The target is subunit F of a V-type ATP synthase from Bacillota. Its site spans exposed strands and a neighbouring helix rich in charged side chains.

Target sequence: MYKIGVIGDRESVLGFKAIGLDVFPCSRSEDAEKVLHRLAKEGYAIIYITEVLASEMIEDIDRYKEEMIPAVITIPGKEGSTGEGMRSVSKAVERAVGADILFGGENR

Starting antibody Fv: VH: EVQLVQSGGGLVKPGGSLRLSCAASGITLSDYAMSWVRQAPGKGLEWVSVIYTDGSTYYADSVKGRFTISRDNSKNTLYLQMNSLRAEDTAVYYCARMPFFVITSTDFHYWGQGTLVTVSS VL: DIQMTQSPSSLSASVGDRVTITCRASQSKSLSVNWYQQKPGKAPKLLIYAEDFLQSGVPSRFSGSGSETEFTLTISSLHPDDFATYYCQQEDFNDRYTFGQGTKVEIK

Here is the predicted structure of the unmutated complex.
């Protein structure tokens, strides 16, 4: 089963717990950099990071550009969590989790 | 139901070796970071070692160079190889999936039952 | 290494009392702080993870709080079943794990 994590400020990311994602609250990019590398050691297949944090840690994210795992994906922050953008991201994440479950045993 | 069943403890002389085992059921060990934690008689808990899913390992300074954590994925079993044992290594040893900086909808944080290791002349 | 210092090292209290146990980290570099209960002859039991999240199946009279270097475990109304030793535990950014020395709670 693939592990999927979300890094970002608590207000932006805590809701993803409800759809089965692992949530990693961070407000500072220095902490988020260490969390990112730790999740890579934990074998996370997909790691979402909120835009504000991601903009402050581009070099750490770029380390994974050529890796098949983890896939590091930037998402909108808390402004999107109260509007249409965050709802769209939540739905995309839900589809990824669902598709992952459907194909995990067959496409490996 | 998740279970961590430990074995391999016992009495050993100083300088000896022992391998502890922790067999898992209900989970796949290779999906998680796993730790060994020990507790000397009448004392508090002391972290010993961790193995991450990518196979990287870390050790407390008190055991580094003497102990080796490993995992056999085909047997779903965690090991602690303990060499050059000393009297101060006498403790109950637990295998555990300890929580880390994560908030999840389904928690798995389990400890084995503990295995006594006694290092004595 | 980050040291975790618990206080008090022991306490006696009556059923119904509010109990607070404090844990101080030597540096503000803890990635997460967790709390465990241990009864004689048993493996530790997780109570609180990530500073203030209650583990499934743990009574709501237990709560956690704190950040940076100061963390607390609170038992809002002590029960006879709460006689035990309590440990804080931190994970730092250097892949090190440290337990506090423990707090023994005795019921009068």

Antibody residues are marked heavy or light and numbered sequentially along each chain; unmarked residues are the target's. All structures and binding effects here are computed and would need experiments to confirm them.

## Design 1

Problem: Do valine in place of heavy Thr53 and phenylalanine in place of light Leu31 strengthen predicted binding?

Solution: Yes, and this becomes the incumbent, the design that further swaps build on. Light Leu31 only grazes the helix, whereas the larger ring rests on Lys34, Val35 and Arg38, whose hydrocarbon portions probably suit it. Heavy Val53 hydrogen-bonds to Lys41 backbone to backbone and leans on Glu42. Either swap could be responsible.

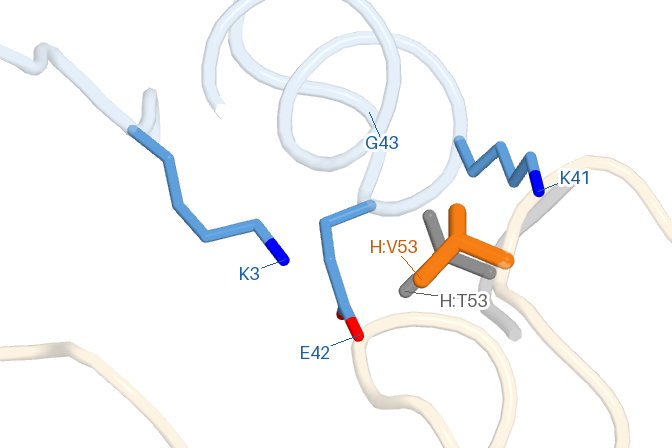
Valine in place of heavy Thr53, old side chain gray and new orange, with target Lys3, Lys41, Glu42 and Gly43 in blue. Throughout, dashed lines are the polar contacts of just the one model drawn; the discussion ignores those that don't recur across predictions.

## Design 2

Problem: What is the expected affinity change with leucine in place of heavy Thr104 and isoleucine in place of light Lys29?

Solution: An increase, so both stay. Heavy 104 trades a hydrogen bond to Asp22 for packing against Lys17. Light 29 makes no lasting contact either way, though shedding a positive charge may help near this lysine-rich site.

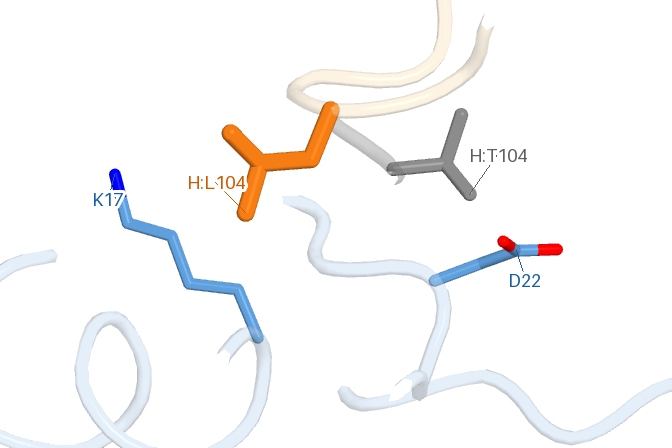
Leucine in place of heavy Thr104, with target Lys17 and Asp22.

## Design 3

Problem: How does predicted affinity change with glutamate in place of heavy Val102 and aspartate in place of light Glu91?

Solution: It rises, and both swaps are kept. Heavy 102 loses its packing against Asp22 and Phe24, while the shorter light Asp91 retains the salt bridge to Arg38. These contacts do not explain the gain.

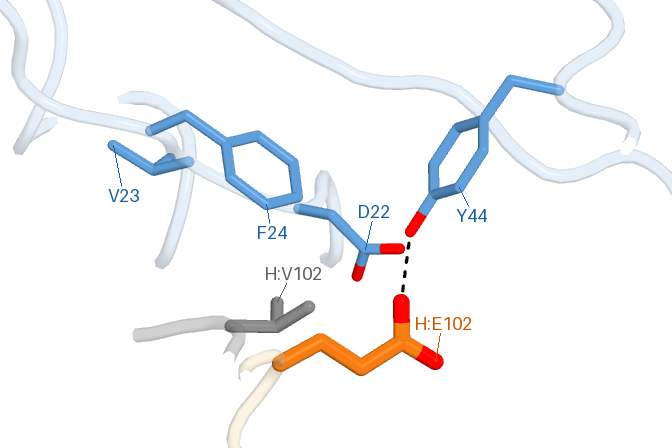
Glutamate in place of heavy Val102, with target Asp22, Val23, Phe24 and Tyr44.

## Design 4

Problem: Do asparagine in place of heavy Ser56 and prolines in place of light Phe93 and light Asp95 strengthen predicted binding?

Solution: No, it gets far weaker. In the incumbent, light Phe93 lies against Lys34, Val35 and Arg38, light Asp95 pairs with Lys41, and heavy Ser56 skims Lys41. The variant cannot be placed reliably; the prolines remove a ring and a charge and may distort their loop.

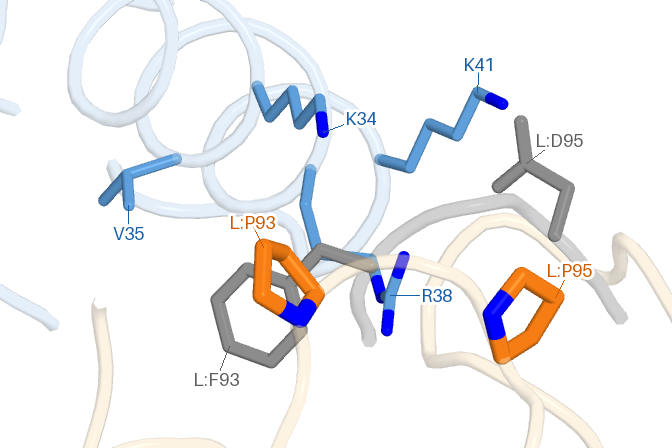
Prolines in place of light Phe93 and light Asp95, with target Lys34, Val35, Arg38 and Lys41.

## Design 5

Problem: What affinity change is expected with isoleucines in place of heavy Leu29 and heavy Leu104, and leucine in place of heavy Met98?

Solution: An increase, making this the incumbent. None of the new side chains touches the target consistently, but heavy Glu102 gains a salt bridge to Lys17 and heavy Phe101 reaches Pro25. The benefit may come indirectly, through loop shape.

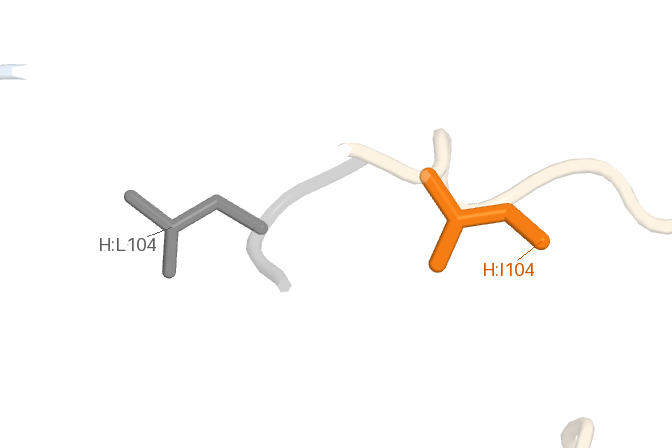
Isoleucine in place of heavy Leu104, with the old binder laid onto the new pose.

## Design 6

Problem: Do threonine in place of heavy Val53, serine in place of heavy Glu102 and leucine in place of light Phe31 strengthen modelled binding?

Solution: No, it weakens greatly. Heavy Ser102 lacks the Lys17 salt bridge, and light Leu31 lets go of Cys26 and Asp31. Heavy Thr53 preserves valine's contacts, so the other two swaps are likelier causes.

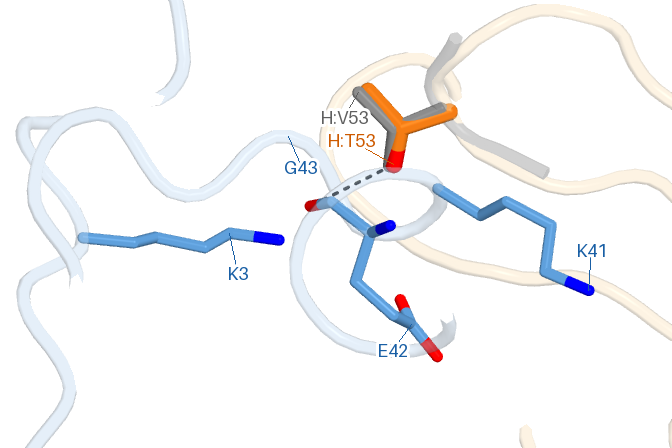
Threonine in place of heavy Val53, with target Lys41, Glu42 and Gly43.

## Design 7

Problem: What is the expected affinity change with alanine in place of heavy Val53 and tyrosine in place of light Phe93?

Solution: A large decrease. Light Phe93 nestles among Phe24, Lys34, Val35 and Arg38; tyrosine holds none of them, and the pose shifts. Its hydroxyl may fit poorly there. Heavy Ala53 also loses Gly43.

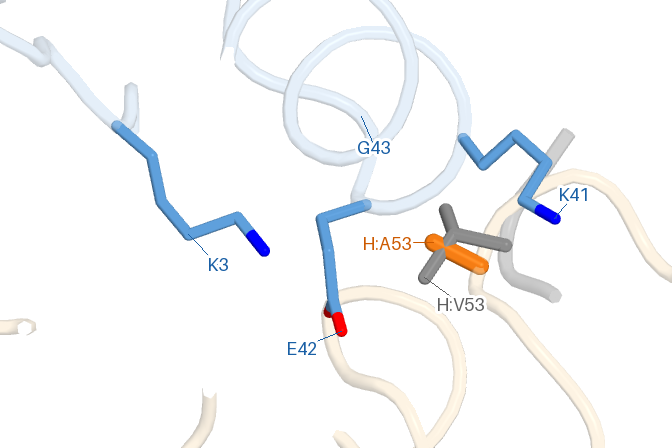
Alanine in place of heavy Val53, with target Lys41, Glu42 and Gly43.

## Design 8

Problem: How does predicted affinity respond to glutamines in place of heavy Phe100 and light Tyr97?

Solution: It falls sharply. Heavy Phe100 contacts Phe24, Arg38, Leu39, Glu42 and Tyr44, whereas glutamine offers only a hydrogen bond to Arg38, probably a poor substitute for broad packing. Light 97 meanwhile loses its own hydrogen bond to Arg38.

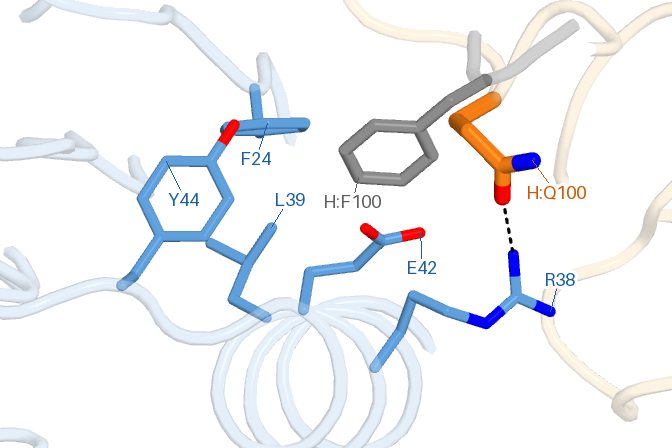
Glutamine in place of heavy Phe100, with target Phe24, Arg38, Leu39, Glu42 and Tyr44.

## Design 9

Problem: Do arginine in place of heavy Phe100, tyrosine in place of light Phe31 and glutamine in place of light Tyr97 strengthen predicted binding?

Solution: No, it gets much weaker. In a shifted pose, heavy Arg100 pairs with Glu42 and hydrogen-bonds to Tyr44, but sits near the like-charged Lys3. Light Tyr31 leaves the helix for the backbone of Phe24 and Pro25, and light Gln97 hardly reaches Arg38. New polar bonds apparently cannot repay the losses.

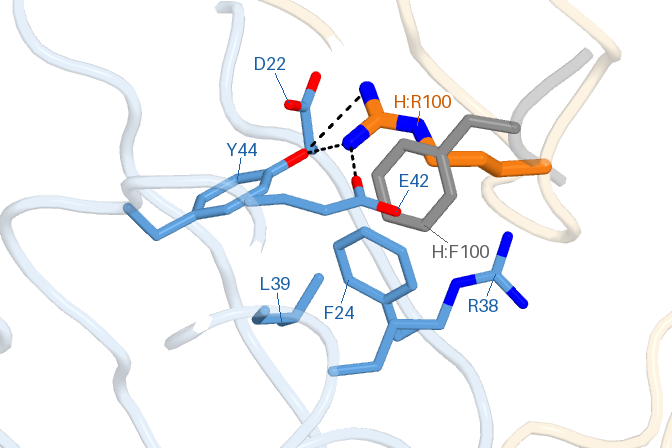
Arginine in place of heavy Phe100, with target Phe24, Arg38, Glu42 and Tyr44.

## Design 10

Problem: What affinity change is expected with alanine in place of heavy Val53 and leucine in place of light Phe31?

Solution: A decrease. Both side chains shrink, heavy 53 losing Gly43 and light 31 losing Cys26. Design 7 shares the alanine and suffers more, suggesting that its tyrosine costs more than this leucine.

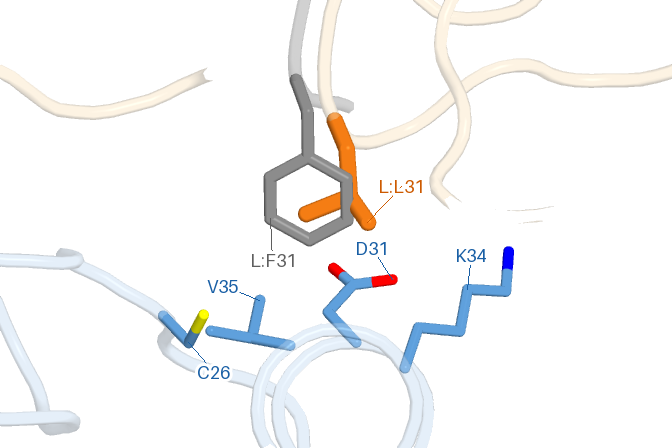
Leucine in place of light Phe31, with target Cys26, Asp31, Lys34 and Val35.

## Design 11

Problem: How does predicted affinity change with phenylalanine in place of heavy Tyr58 and leucine in place of heavy Phe101?

Solution: It falls. Heavy 58 still rests on Lys41 but has no hydroxyl to hydrogen-bond with it. Heavy Leu101 keeps Phe24 and loses Pro25. Either loss could matter.

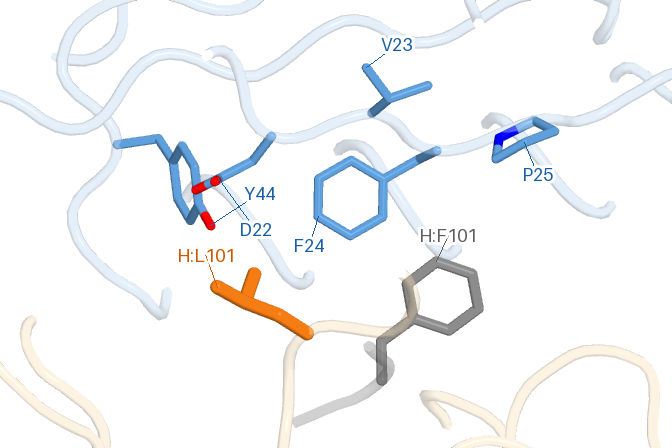
Leucine in place of heavy Phe101, with target Phe24 and Pro25.

## Design 12

Problem: Do glutamine in place of heavy Asp54 and tyrosine in place of light Asp92 strengthen computed binding?

Solution: No, it is far weaker, and no dependable pose emerges. In the incumbent, heavy Asp54 meets Lys41 through packing and a backbone hydrogen bond, and light Asp92 forms a salt bridge with Lys34. Removing both acids plausibly reduces attraction to the basic helix.

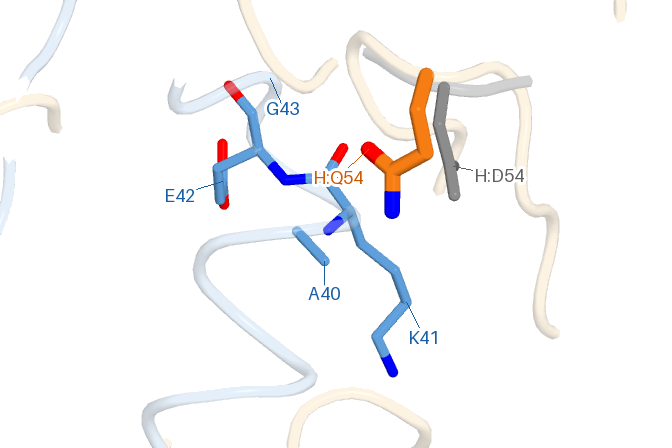
Glutamine in place of heavy Asp54, laid onto the incumbent's pose, with target Ala40, Lys41, Glu42 and Gly43.

## Design 13

Problem: What is the expected affinity change with leucine in place of heavy Tyr58, serine in place of light Asp91 and asparagine in place of light Asp92?

Solution: A large decrease. The neutral light-chain residues forfeit salt bridges to Arg38 and Lys34, heavy Leu58 releases Lys41, and the antibody shifts. Pairing with the helix's positive charges again appears important.

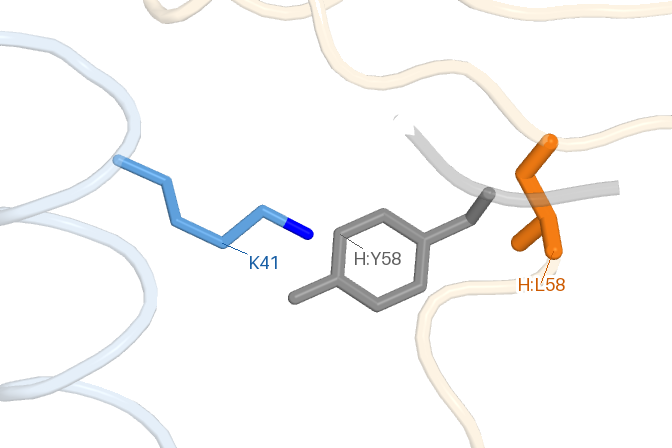
Leucine in place of heavy Tyr58, with target Lys41.

## Design 14

Problem: What happens to predicted affinity with methionine in place of light Phe31 and glutamate in place of light Phe93?

Solution: It drops steeply. Light Glu93 gains a salt bridge to Lys34 but gives up Phe24, Val35 and Arg38. Light Met31 retains only Asp31, and the pose moves. Added charge seems unable to replace the two rings.

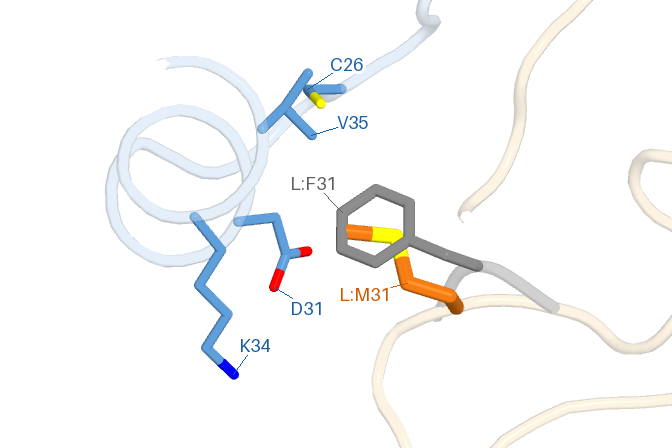
Methionine in place of light Phe31, with target Cys26, Asp31, Lys34 and Val35.

## Design 15

Problem: Do asparagine in place of heavy Tyr32 and aspartate in place of heavy Phe101 strengthen predicted binding?

Solution: No, it weakens. Heavy 32 has no stable contact before or after. Heavy Phe101 covers Phe24 and Pro25, while aspartate merely brushes Phe24, probably too small and polar for that patch. Heavy Glu102 also loses its bridge to Lys17.

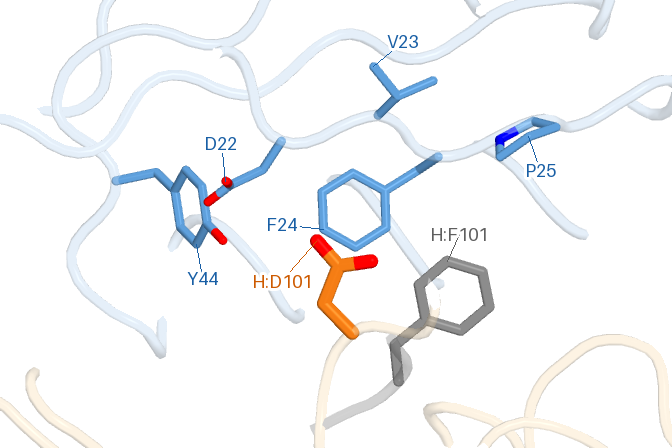
Aspartate in place of heavy Phe101, with target Asp22, Phe24 and Pro25.

## Design 16

Problem: What affinity change is expected with isoleucine in place of heavy Val53 and asparagine in place of heavy Ile103?

Solution: None to speak of, so the incumbent stays. Heavy Ile53 keeps Lys41 and Glu42 but loses Gly43. Heavy Asn103 remains against Asp22 and exchanges Phe24 packing for a hydrogen bond to the Val23 backbone, perhaps an even trade.

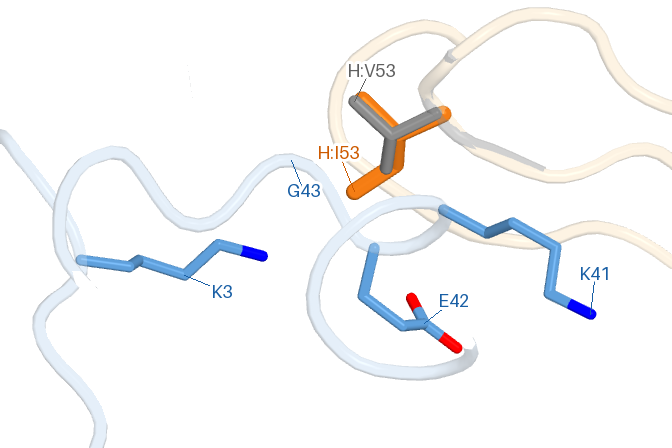
Isoleucine in place of heavy Val53, with target Lys41, Glu42 and Gly43.

## What the target wants

Design 5 is the best overall, with far stronger predicted binding than the start. It carries heavy Ile29, Val53, Leu98, Glu102 and Ile104, and light Ile29, Phe31 and Asp91.

Final sequence: VH: EVQLVQSGGGLVKPGGSLRLSCAASGITISDYAMSWVRQAPGKGLEWVSVIYVDGSTYYADSVKGRFTISRDNSKNTLYLQMNSLRAEDTAVYYCARLPFFEIISTDFHYWGQGTLVTVSS VL: DIQMTQSPSSLSASVGDRVTITCRASQSISFSVNWYQQKPGKAPKLLIYAEDFLQSGVPSRFSGSGSETEFTLTISSLHPDDFATYYCQQDDFNDRYTFGQGTKVEIK

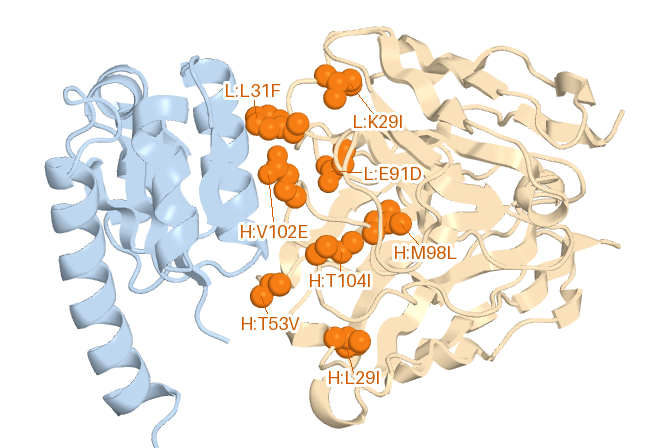
The final complex, target pale blue and binder pale orange, with side chains that differ from the start as orange spheres.

Because swaps come in groups, each position's role is an inference. The predictions favor phenylalanines at heavy 100 and 101 and light 31 and 93, covering Phe24, Pro25, Val35 and the stems of nearby charged residues. They also favor aspartates at light 91, 92 and 95, facing Arg38, Lys34 and Lys41 respectively, and glutamate at heavy 102 facing Lys17. Heavy Tyr58 and light Tyr97 add hydrogen bonds to Lys41 and Arg38, while heavy Asp54 and a branched nonpolar residue at heavy 53 hold the helix's end.

Heavy 103 appears more forgiving. The predictions disfavor neutralizing the acids, putting prolines at light 93 and 95, and replacing the phenylalanines with smaller or more polar side chains, even ones that gain a salt bridge.